Client: Which surface of the target does the binder cover?

Consultant: Mainly a helix and nearby loops on a glutaredoxin domain-containing protein from Blepharisma stoltei. None of these binders has been made or tested; structures and binding effects alike are predictions.

Client: The target sequence is: MGAYCCSSQEPTRDDFSIENEVKDSNVVVFSKPGCTDSLRAKTLLYSIDALPKVIEVNKRTYYLKEKLKLETKQESFPYVFIAGKFIGGYEELQNQINKGTIQKMLKDENNKQTQ

The starting minibinder is: GEEEFAKFRDEAEEEVDELAKASKDPKRKEIFYQMYIDYVEDLVSLIEEAEEEGEEEDFDVKEVAKELHEDFIKMLKKMKKAAKKKQ

Predicted starting complex, target first:
Amino acid sequence: MGAYCCSSQEPTRDDFSIENEVKDSNVVVFSKPGCTDSLRAKTLLYSIDALPKVIEVNKRTYYLKEKLKLETKQESFPYVFIAGKFIGGYEELQNQINKGTIQKMLKDENNKQTQ
Amino acid sequence: GEEEFAKFRDEAEEEVDELAKASKDPKRKEIFYQMYIDYVEDLVSLIEEAEEEGEEEDFDVKEVAKELHEDFIKMLKKMKKAAKKKQ
Repeated sequence: MGAYCCSSQEPTRDDFSIENEVKDSNVVVFSKPGCTDSLRAKTLLYSIDALPKVIEVNKRTYYLKEKLKLETKQESFPYVFIAGKFIGGYEELQNQINKGTIQKMLKDENNKQTQ
Repeated sequence: GEEEFAKFRDEAEEEVDELAKASKDPKRKEIFYQMYIDYVEDLVSLIEEAEEEGEEEDFDVKEVAKELHEDFIKMLKKMKKAAKKKQ
């Protein structure tokens, strides 16, 4: 019972596509458990009324880390995507929010997403 | 352990409740509660990974959880102060 008490793990990952996940949501954050920068990034997005889709990367989904590194060239969490564009981690997100860039991108994307 | 995380969860919920009450906008209330849920899930995931590791950096779940909690509470209080100014 103590070993892997989590029942069903994740589904097959063969169909997982970072492109698809970031295409379907205006705000996507790939997060690692216990990473303060991941929490900071999510909370910052909430503070500007931008609900993130959070994709947790843990031991069961560690293959996501390798895909993220390959596609973004970034080594550390979080991986923040806004309107399908890779922003970076917490510091990059904070800088872009301070410039108003994130808010503008989301405003433009909301016009498209509402069909 | 578990008592400590429950305390962090309860304190965060109280702050989120206050933040939600300071906002008159139902959509923002929903956002704040989703933010709380994400925080709780982060705590749970941290605990689950530590149990699977069984060990290693021993310190460190408690210290990491404390840092997460302190950061979260600080940000909630900032948001609450900003929300009250809109009143």

Should binder lysine 27 to arginine be considered a gain-of-binding mutation? Lys27, in helix 2, has no lasting target contact.

Consultant: Yes, it is predicted to gain binding, and becomes the current lead. Arginine makes no lasting contact either, so the contacts don't explain the gain.

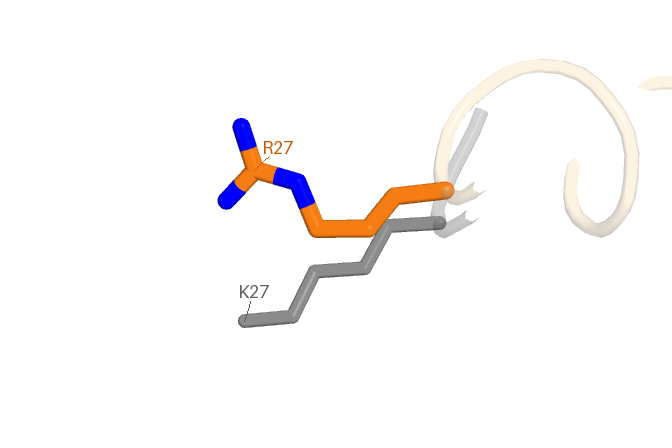
Lysine 27 to arginine, old side chain gray and new orange, with no target residue (otherwise blue) near enough to draw. Only one of the repeated predictions is pictured each time, with dashes for its possible hydrogen bonds; some don't hold up in repeat predictions, and the text doesn't count them.

Client: Is methionine 79 to threonine expected to keep, gain or lose binding? Met79, in helix 3, rests on target Ser47.

Consultant: It is likely to lose a great deal against the current lead. Threonine only grazes Ser47, probably for lack of reach. Binder Tyr39 also leaves target Leu39, and target Lys59 trades binder Glu53 for Glu52.

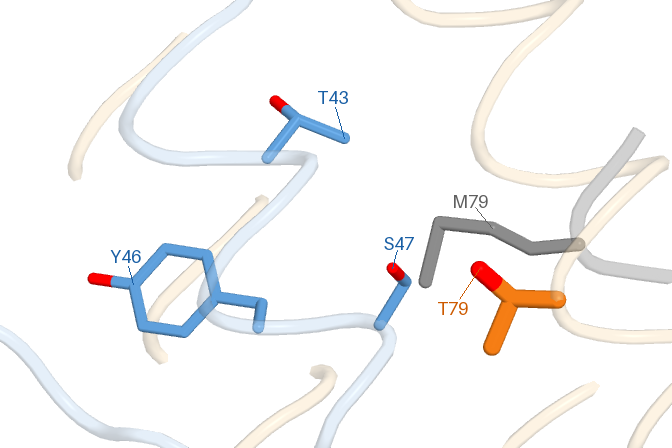
Methionine 79 to threonine, with target Thr43, Tyr46 and Ser47.

Client: Is glutamate 41 to arginine a gain-of-affinity mutation? This helix 2 residue has no regular target partner.

Consultant: No, predicted affinity is about unchanged, so it isn't kept. Arginine finds no partner either. Binder Asp38 gains a salt bridge to target Lys42 while binder Glu49 nears the like-charged target Glu56, effects that may cancel.

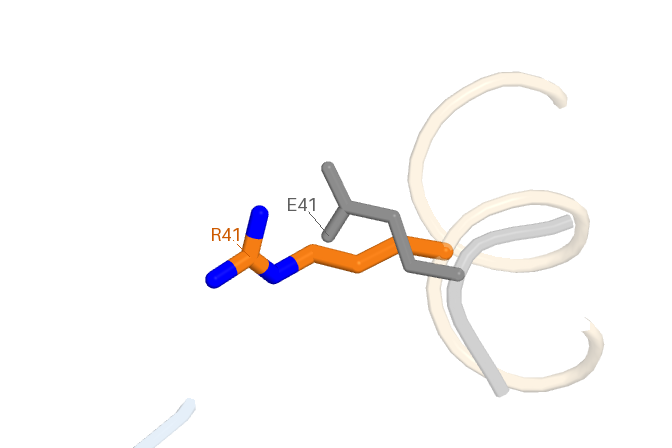
Glutamate 41 to arginine, with no target residue close enough to show.

Client: In which direction does tyrosine 39 to lysine push binding? Tyr39, in helix 2, lies against target Leu39.

Consultant: Sharply downward, in the prediction. The binder can't be placed reliably, so there are no new contacts to read. Plausibly, a charged side chain is a poor substitute for a ring covering leucine.

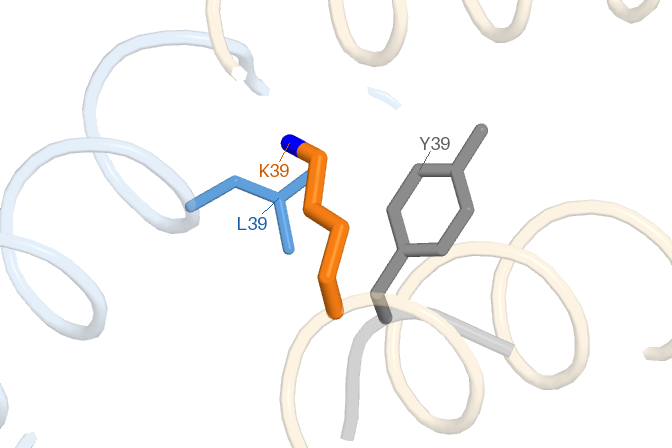
Tyrosine 39 to lysine, with target Leu39.

Client: Does glutamate 53 to tyrosine count as a gain? Glu53, in helix 2, touches target Lys59 and forms a salt bridge with it.

Consultant: No, it is predicted to lose binding. Tyrosine still touches Lys59 but can't pair with its charge, the likely cost. Binder Asp38 gains a salt bridge to target Lys42 but loses its hydrogen bond to Tyr46, and binder Leu68 leaves target Gly34.

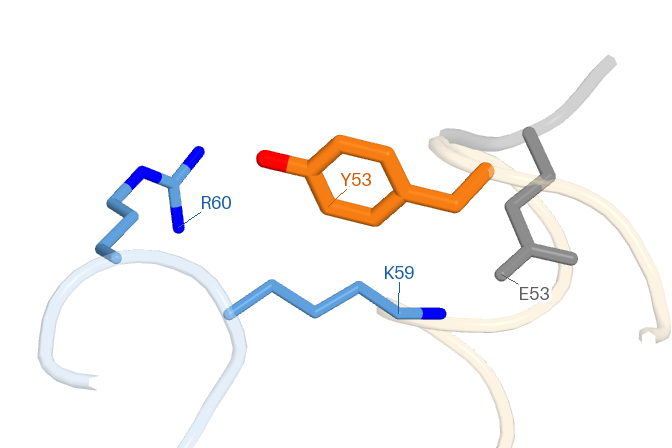
Glutamate 53 to tyrosine, with target Lys59 and Arg60.

Client: What is expected of aspartate 71 to valine? Asp71, in helix 3, forms a salt bridge with target Arg40.

Consultant: A predicted gain in binding, so it joins Arg27 in the current lead. Valine gives up the bridge and nestles against target Thr36, Leu39 and Arg40. Nonpolar packing seems worth more here than an ion pair that must compete with water.

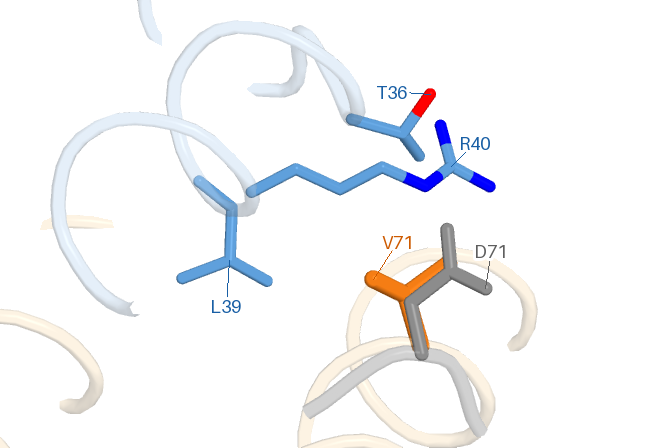
Aspartate 71 to valine, with target Thr36, Leu39 and Arg40.

Client: Does isoleucine 31 to leucine raise affinity? Ile31, in helix 2, sits against target Tyr46, Asp49 and Leu51.

Consultant: No, computed affinity is much the same, and isoleucine stays. Leucine meets the same residues, suggesting this patch accepts either hydrophobic shape.

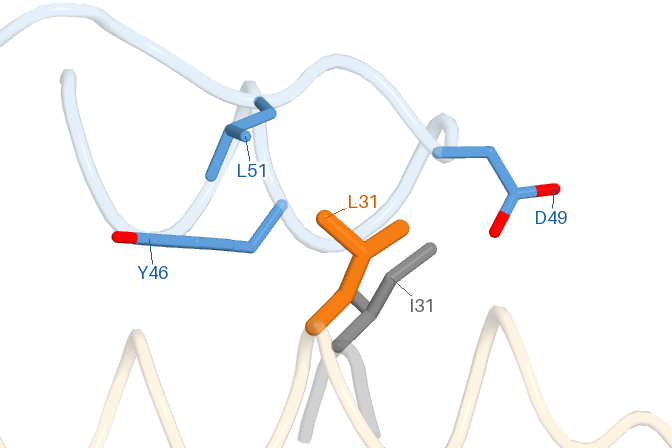
Isoleucine 31 to leucine, with target Tyr46, Asp49 and Leu51.

Client: Which way does methionine 35 to tryptophan move binding? In the current lead, this helix 2 residue leans on target Tyr46.

Consultant: Far downward, as modelled. Tryptophan touches target Thr43 and Tyr46 and hydrogen-bonds to Thr43, but binder Ile31, Asp38 and Tyr39 lose their packing against target Leu51, Tyr46 and Leu39, respectively. The rigid ring may disturb how the helix sits.

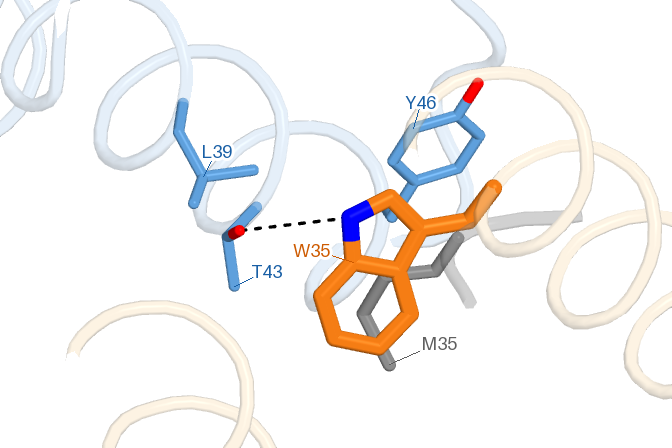
Methionine 35 to tryptophan, with target Leu39, Thr43 and Tyr46.

Client: Should methionine 35 to histidine, at that same contact with target Tyr46, be considered a gain?

Consultant: No, a large loss of binding is predicted. Histidine makes the same contacts as tryptophan, and binder Asp38 and Tyr39 again lose their packing. Since a smaller ring also fails, bulk alone is probably not the cause.

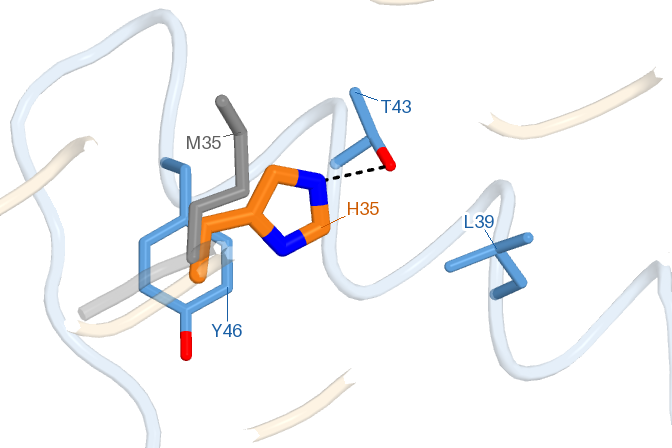
Methionine 35 to histidine, with target Leu39, Thr43 and Tyr46.

Client: With Val71 now present, would tyrosine 39 to lysine keep, gain or lose binding? The tyrosine still covers target Leu39.

Consultant: It is expected to lose heavily. Again no dependable bound arrangement emerges, so valine's contact with Leu39 apparently can't stand in for tyrosine's.

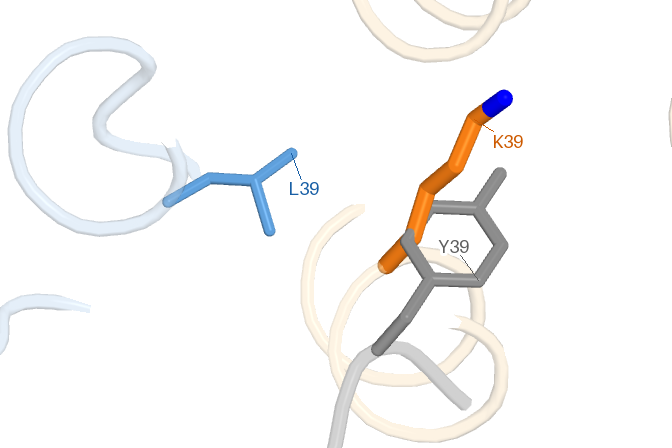
Tyrosine 39 to lysine, beside target Leu39.

Client: Is valine 64 to threonine a gain-of-affinity mutation? Val64, in helix 3, touches Gly34 in a target loop.

Consultant: Yes, predicted affinity improves, and Thr64 enters the current lead. It keeps that contact, while binder Asp42 loses its hydrogen bond to the Gly34 backbone. A similarly shaped but more polar residue may suit the loop, though the contacts don't establish why.

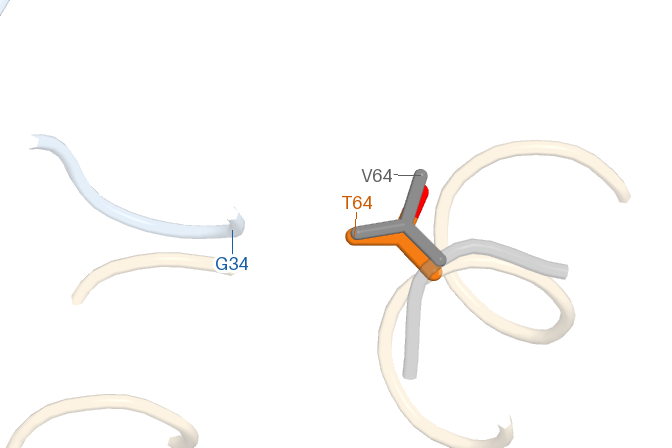
Valine 64 to threonine, with target Gly34.

Client: Where does glutamate 67 to aspartate push binding? Glu67, in helix 3, just brushes target Thr36.

Consultant: Nowhere much; predicted binding stays put, and so does the current lead. Aspartate's contact is equally faint, so this position probably contributes little.

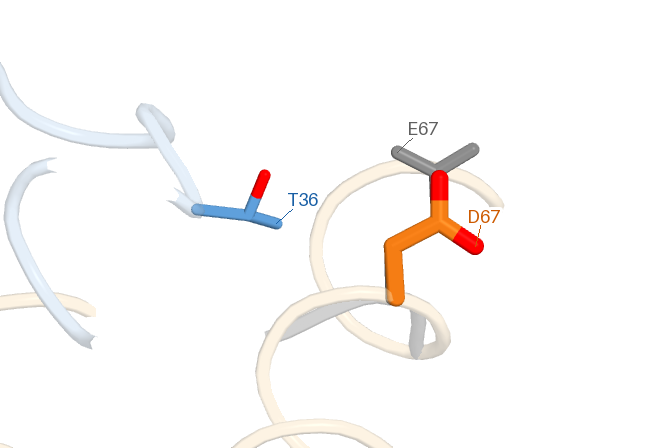
Glutamate 67 to aspartate, with target Thr36.

Client: Is isoleucine 31 to leucine a gain in this round, alongside Thr64? Ile31 still meets target Tyr46, Asp49 and Leu51.

Consultant: No, it is predicted to be neutral and isn't adopted. Leucine holds those contacts. Binder Asp38 loses its packing and salt bridge with target Lys42, hinting that this pairing is dispensable.

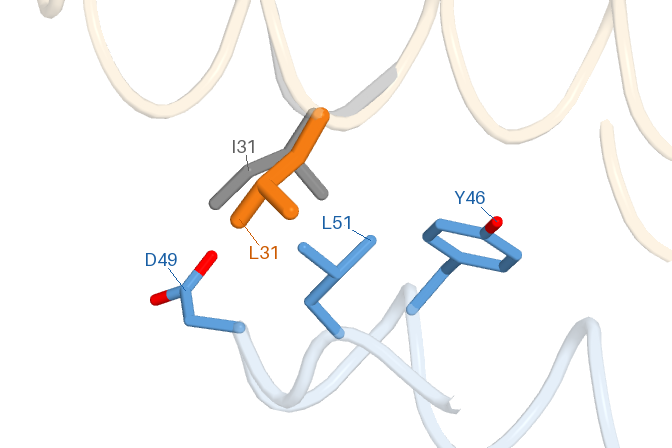
Isoleucine 31 to leucine, beside target Tyr46, Asp49 and Leu51.

Client: Would phenylalanine 5 to leucine keep, gain or lose binding? Phe5, in helix 1, doesn't consistently reach the target.

Consultant: It is expected to keep it, without displacing the current lead. Leucine also stays off the interface, presumably why little changes.

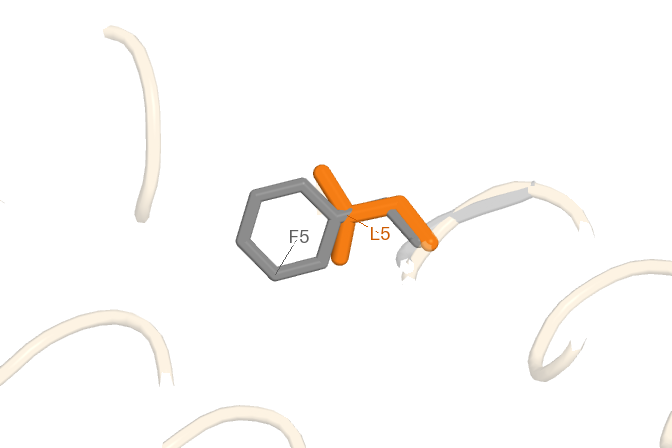
Phenylalanine 5 to leucine, with no target residue near enough to draw.

Client: Does methionine 35 to isoleucine improve affinity? Met35 now lies against target Thr43 and Tyr46.

Consultant: No, it greatly reduces predicted affinity. Isoleucine retains only Tyr46. Binder Arg28 and Tyr39 lose packing against target Asp49 and Leu39, although binder Asp42 regains its bond to target Gly34. Every replacement tried for Met35 dislodges Tyr39, suggesting that a flexible, unbranched chain lets helix 2 settle.

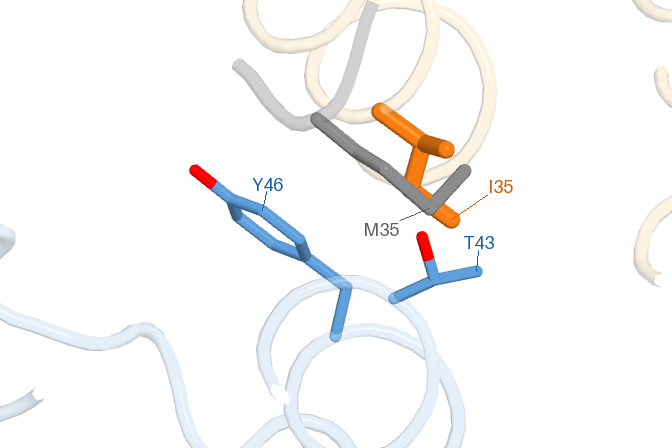
Methionine 35 to isoleucine, with target Thr43 and Tyr46.

Client: In which direction does lysine 74 to serine push binding? Lys74, in helix 3, has no stable target contact.

Consultant: Neither; modelled binding holds about level, and lysine stays. Serine also lacks a partner. Binder Asp42 recovers its bond to target Gly34, seemingly to little effect.

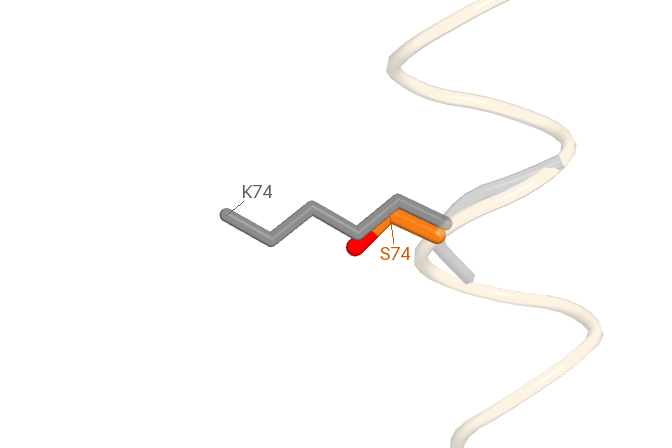
Lysine 74 to serine, with no target residue close enough to show.

Client: Which design is best overall?

Consultant: The one combining lysine 27 to arginine, aspartate 71 to valine and valine 64 to threonine. It is predicted to bind far better than the start, with a confidently modelled interface.

Its sequence is: GEEEFAKFRDEAEEEVDELAKASKDPRRKEIFYQMYIDYVEDLVSLIEEAEEEGEEEDFDVKETAKELHEVFIKMLKKMKKAAKKKQ

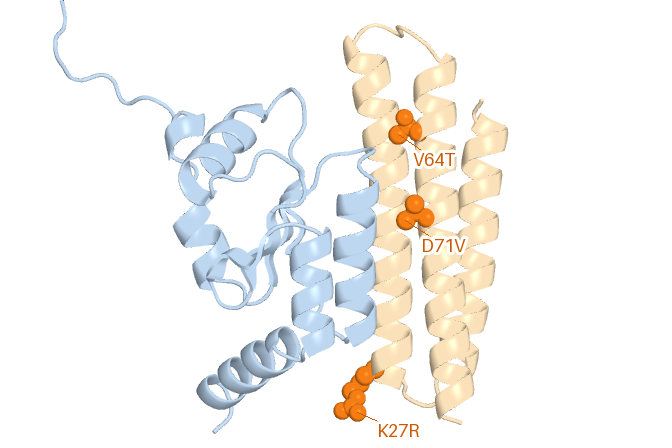
The final complex, target pale blue and binder pale orange, with side chains that differ from the start as orange spheres.

Client: What does this target want from a binder?

Consultant: The predictions favor a largely nonpolar face along the target helix. From binder helix 2, isoleucine or leucine at 31 and methionine at 35 cover target Tyr46, and tyrosine at 39 covers target Leu39. From helix 3, Leu68, Val71 and Phe72 also surround Leu39, while Met75 reaches target Arg40, Thr43 and Leu44, and Met79 reaches target Ser47.

Around that core, they favor threonine at 64 by target Gly34, and complementary charges: binder Arg28 with target Asp49, and binder Glu52 and Glu53 with target Arg60 and Lys59. Arginine at 27 is preferred for no visible reason. They disfavor rings or branching at binder position 35, even with an added hydrogen bond, along with lysine at 39, a short threonine at 79, and trading the charge at 53 for tyrosine.